Designing a minibinder against the urease accessory protein UreE

The binder covers a patch of UreE from Tissierellia where one face of a helix meets neighbouring strands and loops, a largely nonpolar surface with acidic side chains along one edge. Every structure and outcome here comes from computation, and none has been tested in an experiment.

Target sequence, possibly a single domain: MNKLIIEKIIGNVFDINEENLTINWLNMPYDHAHKKIQRFEYDGIDLGLKLSEEDRQRGLKHGDIIYRENNVVYAINIEELECLKLSMDEAKSFVNLAYIIGNRHAKLYWSEDGESLITPYEKTLEDMLKTVEGIKMDKVMAKLLPKNNLMAILPQGQVVDHHSHDHDHDHDHNHHHHHHE

Starting binder, 94 residues: SEKVEQAESLVTQAEEASQAAEAAVAELDPSDPEAVAAIEAMEEHIESLFEQLEEVVQQLDPEDQLEIAQQALGALFLFYLFRKPFRRKLRAKQ

A model of the two together, with the target as the first chain:
């Protein structure tokens, strides 16, 4: 079994203009894009990805090439998941949607075709959104692409959860501390 | 306050650009490649304004972030209002 360690993203399949490329897609859940360390398997090849801090902050994008051998590229495929596809024609409906999404710390994205909004499916979210006048909903399988993330410009609420991110180094333990009054 | 004013300016720019794009989409002949390209350029410009807004918002205090996010909802809706029919017209051309 071949094991490879990758530390750099070398391009994106949608940015290169080369003929006769073979693209080997590496499946990744949409919410793994900012992980420092990931492993992928393809046809017996074991690919370990260790992102630089710059690349981790950027996050993996759909089509990012992490490894290349001649005309074969190994690229990130952001997996589809079950989503609610949402549309509305009135500002009141959109504001109510955004409020509900923000309060639940849910995600909101443009659909890939740009015609609608999508959010990961949750039954309780579906039930809540049914109470909002003017929202049309459908269940679809869709990709949540980082470039389409609407919540990137909206705060998703204050998360007082410093403890969930302290996983590695002991010389810097103040990250687990939070203030209780 | 200077960062809040910068963020508010970016929101206003995104709103104005989205309204201009909406008017252009209303008159769009989707078989006209120059008209399509012009609206795609407006779309890219507005996306850049939202990217700049994100950078500024991350520098704000939490209370200011919330205030700007509420203002940004209007701009996002205007962007949605033109993008949806624009993309629909392009797909219908196929």
């Amino acid at each position: 079994m071949n094991k490879l360690i990758i530390e750099k993203i070398i391009g994106n399949v949608f940015d290169i203009n080369e003929e006769n490329l073979t693209i080997n897609w590496l499946n990744m859940p949409y919410d793994h894009a900012h992980k420092k360390i990931q492993r992928f398997e393809y046809d017996g090849i074991d690919l370990g990805l260790k992102l630089s801090e710059e690349d981790r902050q950027r996050g993996l994008k759909h089509g990012d090439i992490i490894y290349r051998e001649n005309n074969v590229v190994y690229a990130i495929n952001i997996e589809e998941l079950e989503c609610l596809k949402l549309s509305m024609d009135e500002a009141k409906s959109f504001v109510n949607l955004a409020y509900i999404i923000g309060n639940r710390h849910a995600k909101l994205y443009w659909s890939e075709d740009g015609e609608s909004l999508i959010t990961p499916y949750e039954k309780t979210l579906e039930d809540m959104l049914k109470t909002v006048e003017g929202i049309k909903m459908d269940k679809v399988m869709a990709k949540l692409l980082p470039k389409n993330n609407l919540m990137a410009i909206l705060p998703q609420g204050q998360v007082v959860d410093h403890h969930s991110h302290d996983h590695d180094h002991d010389h810097d333990h103040n990250h687990h501390h939070h203030h209780h009054e | 306050s200077e960062k809040v004013e910068q963020a508010e300016s970016l929101v206003t720019q995104a709103e104005e650009a989205s309204q201009a794009a909406e008017a252009a989409v209303a008159e769009l002949d989707p078989s006209d490649p120059e008209a399509v390209a012009a609206i795609e350029a407006m779309e890219e410009h507005i996306e850049s304004l939202f990217e700049q807004l994100e950078e500024v918002v991350q520098q704000l205090d939490p209370e200011d972030q919330l205030e700007i996010a509420q203002q940004a909802l209007g701009a996002l809706f205007l962007f949605y209002l033109f993008r949806k029919p624009f993309r629909r017209k392009l797909r219908a051309k196929q």

The binder initially lays its third helix across the target's Phe94 and Trp110, with basic side chains reaching Asp89 and Glu115. Replacements always refer to the binder. Each mutant is made from, and compared with, the incumbent, the best design so far.

1. Does A72P+Y80R make the binder stickier to UreE? No, it is predicted to be less sticky. In the third helix, Ala72 has no steady contact, while Tyr80 rests against the target's Met88, Trp110 and Leu117 and hydrogen-bonds to the Met88 backbone. The mutant cannot be placed with confidence. Proline may distort the helix and arginine may suit the nonpolar site poorly, but their effects cannot be separated.

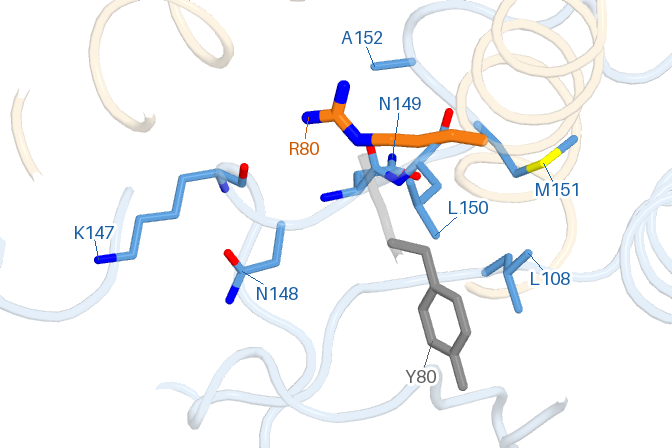
Y80R laid onto the earlier design's pose near target Leu108 and Lys147 to Ala152, with the old side chain gray, the new one orange and target residues blue. Dashes in these pictures mark polar contacts in a single prediction; the description keeps to bonds found in a majority of the models.

2. Relative to the incumbent, is R87G a tighter or a looser binder? Looser, by prediction. Arg87, further along the third helix, only grazes the target's Asp113, Gly114 and Glu115, yet the mutant has no reliable placement. So light a contact explains little. Glycine may destabilize the helix, or positive charge may help near this acidic loop.

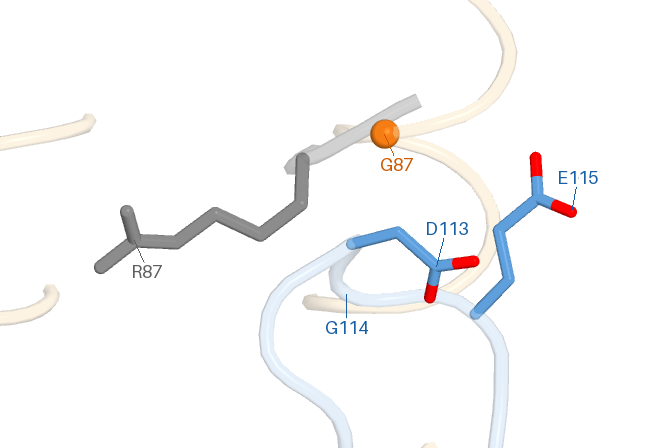
R87G beside target Asp113, Gly114 and Glu115.

3. Gain, loss or no change from K84F? A predicted loss. The binder's Lys84 forms a salt bridge with the target's Asp89 and lies against Glu115. With phenylalanine, the binding arrangement becomes uncertain. An uncharged ring is probably a poor partner for these acidic residues.

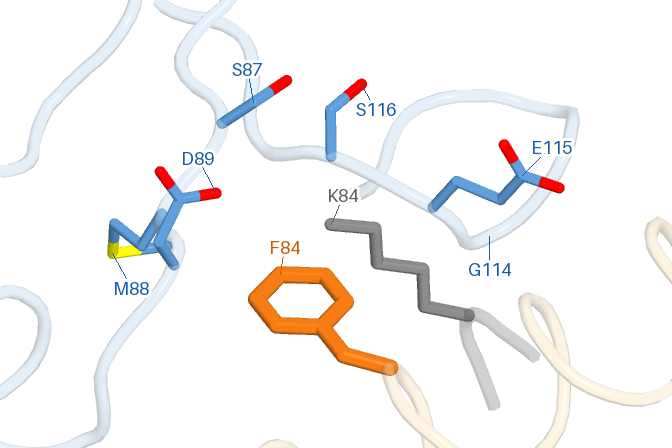
K84F with target Ser87, Met88, Asp89 and Glu115.

4. What does Y80L do to binding? It impairs modelled binding, leaving no dependable pose. Leucine is still hydrophobic, but it lacks both the hydroxyl that can reach the target's Met88 backbone and the broad ring that meets Trp110 and Leu117. This single replacement suggests that the site needs more than a greasy side chain.

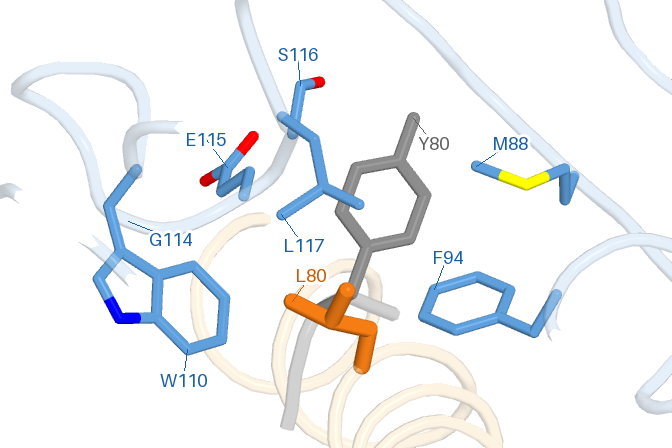
Y80L among target Met88, Phe94, Trp110 and Leu117.

5. Does binding survive F79W intact? Yes, and it is predicted to improve. Position 79 in the third helix sits against the target's Trp110 before and after. The partner is unchanged, so the larger indole ring plausibly covers the same aromatic surface more fully. This mutant becomes the incumbent.

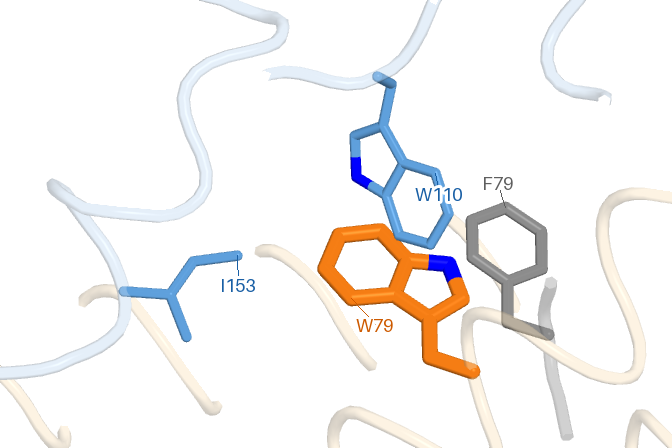
F79W with target Trp110 and Ile153.

6. Does E54D+R88Q make the binder stickier? No, it is computed to be about equally sticky. In the second helix, Asp54 touches the target's Ala152 as Glu54 does. In the third, Gln88 merely brushes Glu115, giving up the salt bridge of Arg88, and the binder shifts. That exposed bridge seems dispensable in this combination. Neither replacement is kept.

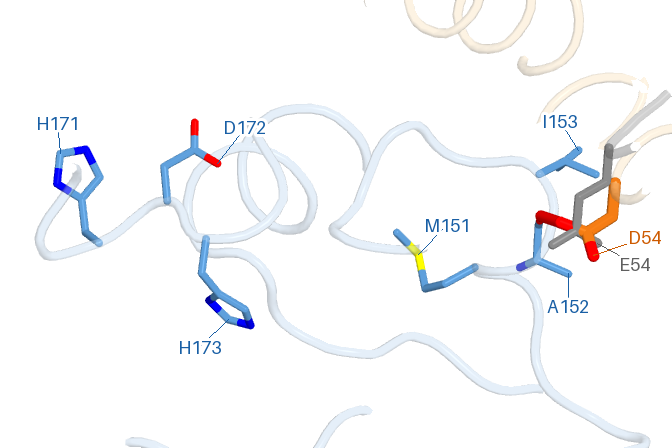
E54D near target Met151, Ala152 and Ile153.

7. Is E47D tighter or looser than the incumbent? It is expected to be looser. Glu47, in the second helix, just reaches the target's Lys147, whereas the shorter aspartate has no steady contact. Weaker charge attraction or aspartate's lower helix propensity could contribute, though this faint contact hardly settles the matter.

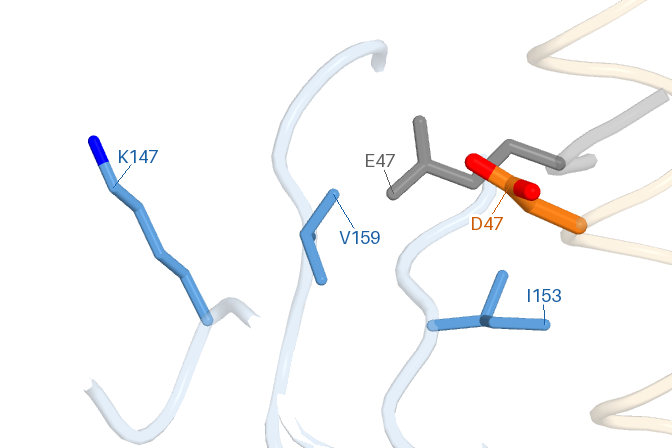
E47D with target Lys147, Ile153 and Val159.

8. Gain, loss or no change from P62E+R88W? A large predicted loss, with no trustworthy placement. The binder's Pro62, early in the third helix, has no lasting contact, while Arg88 pairs with the target's Glu115. Since mutant 6 tolerates losing that bridge, tryptophan's bulk or an altered helix start seems a likelier cause, but neither is isolated.

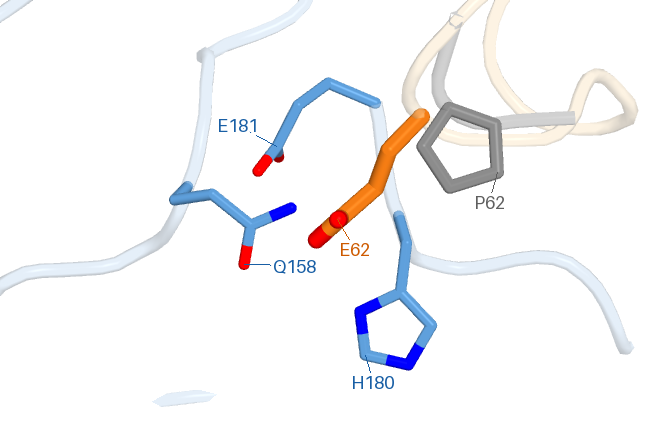
P62E laid onto the earlier design's pose, near target Gln158, His180 and Glu181.

9. What does E47K+Y80H do to binding? It severely impairs predicted binding, and the pose is unresolved. Lys47 puts a positive charge near the target's Lys147. His80 keeps a ring but is smaller and more polar than tyrosine, probably fitting less well among the target's Met88, Trp110 and Leu117. Either could be responsible, as both positions also fare worse when changed alone.

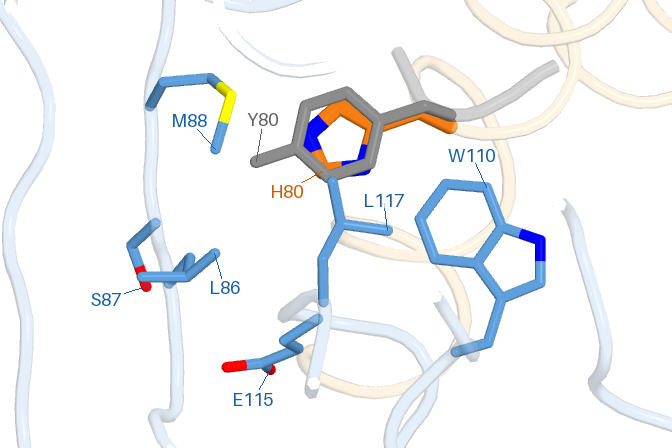
Y80H among target Met88, Trp110 and Leu117.

10. Does binding survive L66Q+K84R intact? Yes, and the predicted improvement is large. Leu66, in the third helix, has no steady partner, but Gln66 lies against the target's Pro155 and Gln156 and hydrogen-bonds to the Gln156 backbone. Arg84 keeps the incumbent lysine's contact with Glu115 and adds hydrogen bonds to its backbone and to Ser87. As the binder shifts, its Leu53 meets the target's Met151, and Gln65 and Ala69 take over from Phe50 and Leu76 against the target's Ile153. Polar anchors at both ends of the patch may explain the gain, although the credit cannot be divided. Both replacements are carried forward.

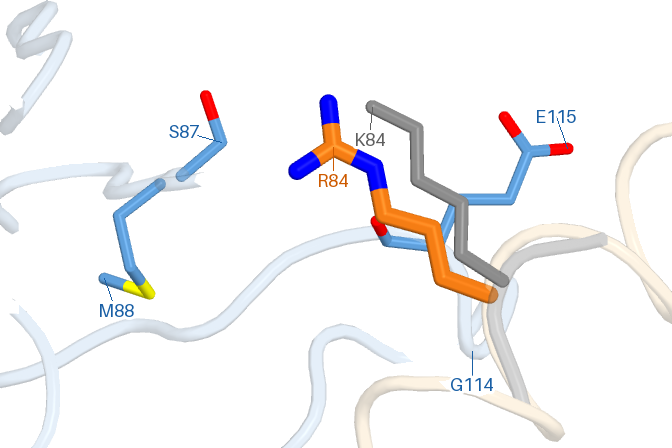
K84R with target Ser87, Met88, Gly114 and Glu115.

11. Does R84K+R87M make the binder stickier? No, it is modelled as far less sticky. Lys84 trades the hydrogen bonds to the target's Ser87 and Glu115 for one to the Met88 backbone and a salt bridge with Asp89. Met87 only skims the loop where Arg87 rests on Gly114. The binder moves, gaining contacts through Glu54 and Arg91 but losing those of Leu53, Gln65 and Gln66 with the target's Met151, Ile153 and Pro155. A good-looking local salt bridge apparently cannot offset the wider rearrangement.

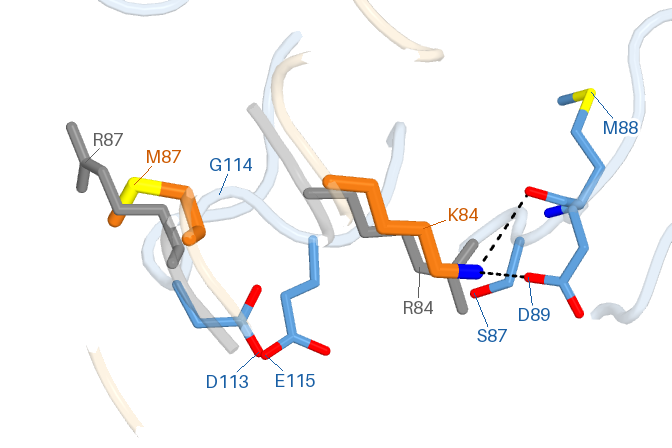
R84K+R87M with target Ser87 to Asp89 and Asp113 to Glu115.

12. Is L73I+R83N tighter or looser than the incumbent? Much looser, according to the prediction. Midway along the third helix, Ile73 keeps leucine's contacts with the target's Val95, Ala98, Tyr99 and Pro155 and adds Phe94. Asn83 still touches Trp110, as Arg83 does. However, the binder's Leu53 and Ala72 lose the target's Met151. The local contacts do not explain the drop, though both new residues favor helices less than those they replace.

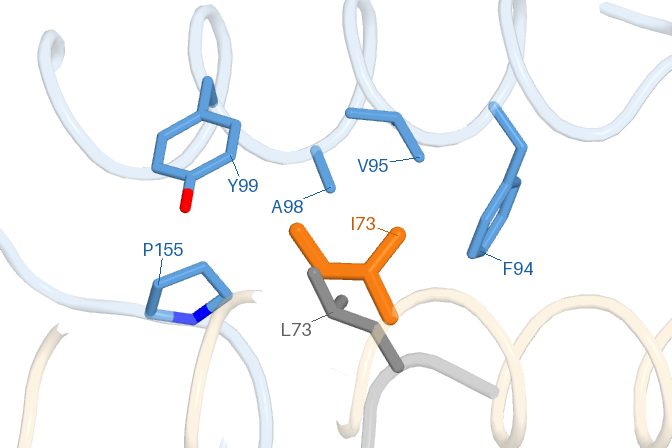
L73I among target Phe94, Val95, Ala98, Tyr99 and Pro155.

13. Gain, loss or no change from F77L+R87A? A large computed loss, with the binder's position left in doubt. Phe77 in the third helix covers the target's Glu90, Ala91 and Phe94, and Arg87 leans on Gly114. Leucine removes an aromatic face and alanine a long charged arm, so either may cost useful packing.

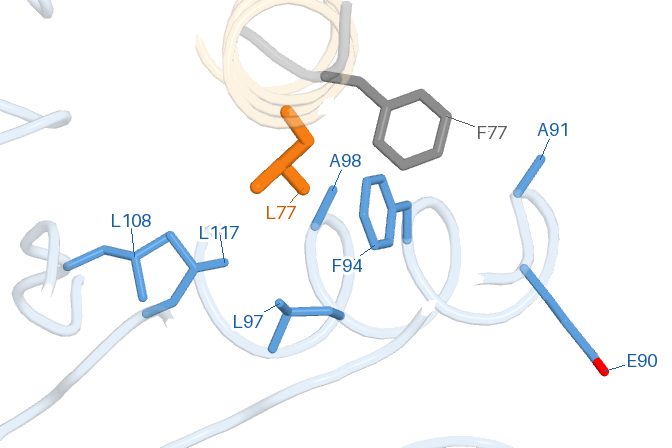
F77L near target Glu90, Ala91 and Phe94.

14. What does P85N+R88K do to binding? It enhances predicted binding. Neither proline nor asparagine at binder position 85 holds a steady contact, and Lys88 stays against the target's Glu115 without arginine's salt bridge. Meanwhile, the binder's Phe77 gains Asp89, and Arg84 switches its backbone hydrogen bond from Glu115 to Met88. Removing a proline may let the third helix settle better, though the replacements are only tested together. This mutant is the new incumbent.

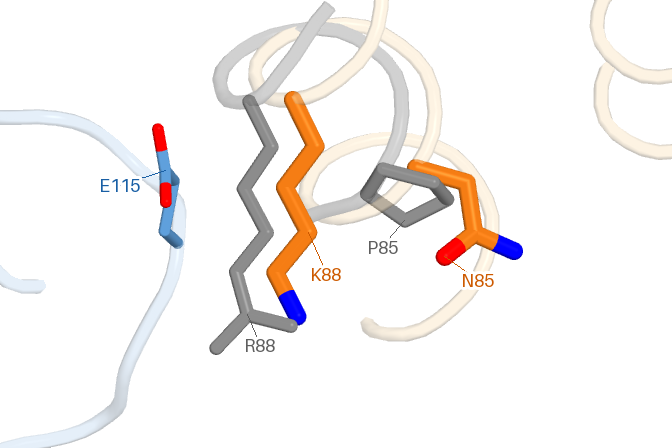
P85N+R88K with target Glu115.

15. Does binding survive R84M+K88E intact? No, it is predicted to weaken sharply. Met84 touches the target's Trp110 and Glu115 but cannot reproduce arginine's hydrogen bond to the Met88 backbone or its current salt bridge with Asp89. Glu88 loses hold of Glu115, and the binder shifts. Removing positive charge and adding negative charge probably both clash with this acidic edge.

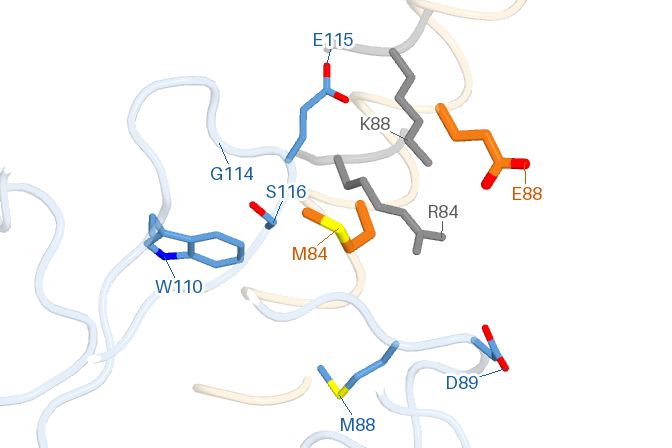
R84M+K88E with target Met88, Asp89, Trp110 and Glu115.

16. Does E67N+L73K make the binder stickier? No, less sticky in the model. Binder position 67 has no steady partner in either form. Lys73 keeps the target's Val95 and touches Ala98 but loses Tyr99 and Pro155. The binder slides, regaining Ile153 through Phe50 while Leu53, Gln65 and Gln66 lose their packing on Met151, Ile153 and Pro155. A charge in this nonpolar site is the likelier cause, though not an isolated one.

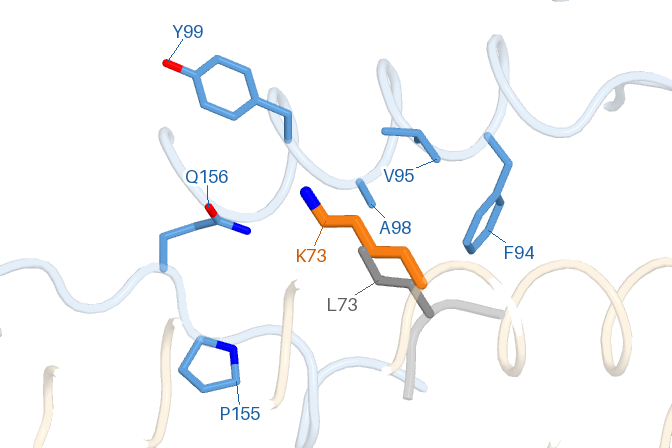
L73K among target Val95, Ala98, Tyr99 and Pro155.

17. Is L73E tighter or looser than the incumbent? The prediction is looser. Of leucine's partners on the target, Glu73 retains Val95 but not Tyr99 or Pro155. The pose changes, parting the binder's Gln65 from Ile153 and Gln66 from Gln156. Together with the lysine mutant, this suggests that the site prefers a nonpolar side chain to either charge.

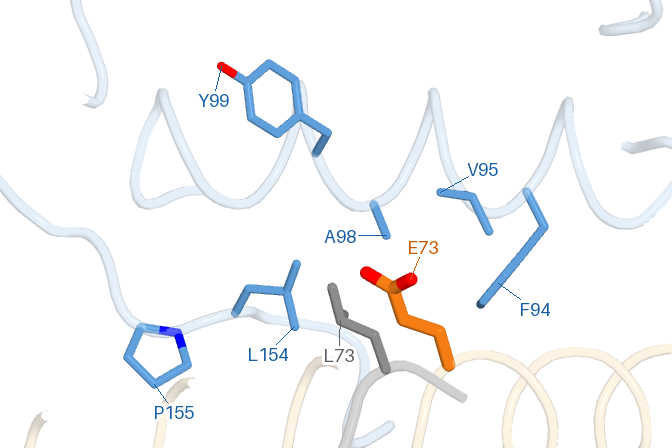
L73E among target Val95, Tyr99 and Pro155.

The best design overall is mutant 14, which carries L66Q+F79W+K84R+P85N+R88K. It is predicted to bind far better than the starting binder, with a confidently modelled interface.

Final sequence: SEKVEQAESLVTQAEEASQAAEAAVAELDPSDPEAVAAIEAMEEHIESLFEQLEEVVQQLDPEDQQEIAQQALGALFLWYLFRRNFRKKLRAKQ

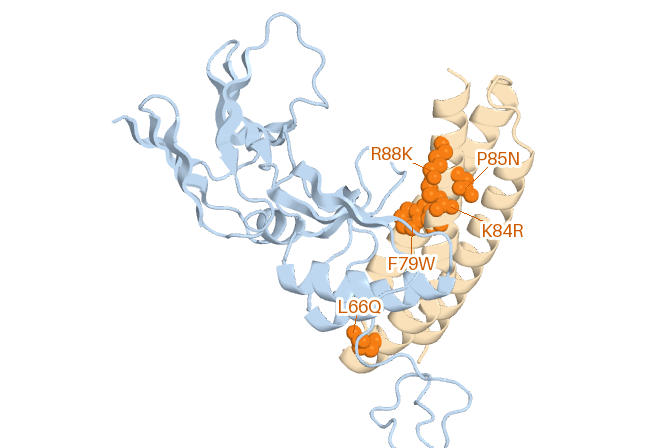
The final complex, with the target pale blue, the binder pale orange and side chains that differ from the start as orange spheres.

The predictions favor a helix with a nonpolar middle and polar anchors at both ends. In the middle, the binder's Leu73 meets the target's Val95, Tyr99 and Pro155, while Leu76 and Phe77 cover Phe94. Tryptophan is preferred to phenylalanine at binder position 79, against the target's Trp110. Tyr80 combines ring packing with a hydrogen bond to the target's Met88 backbone, and no substitute tried matches it.

At one end, the favored Gln66 hydrogen-bonds to the target's backbone at Leu154 and Gln156, with the binder's Leu53, Gln65 and Ala69 packing nearby. At the other, the predictions favor Arg84 facing the target's Met88 and Asp89, supported by basic residues at binder positions 83, 87, 88 and 91, although a salt bridge from 88 appears optional. They weigh against charge at 73, nonpolar side chains at 84, removing Arg87 and shortening Glu47. More tentatively, since the evidence comes from paired replacements, they also discourage proline within the contact helix and acidic or bulky aromatic residues at 88.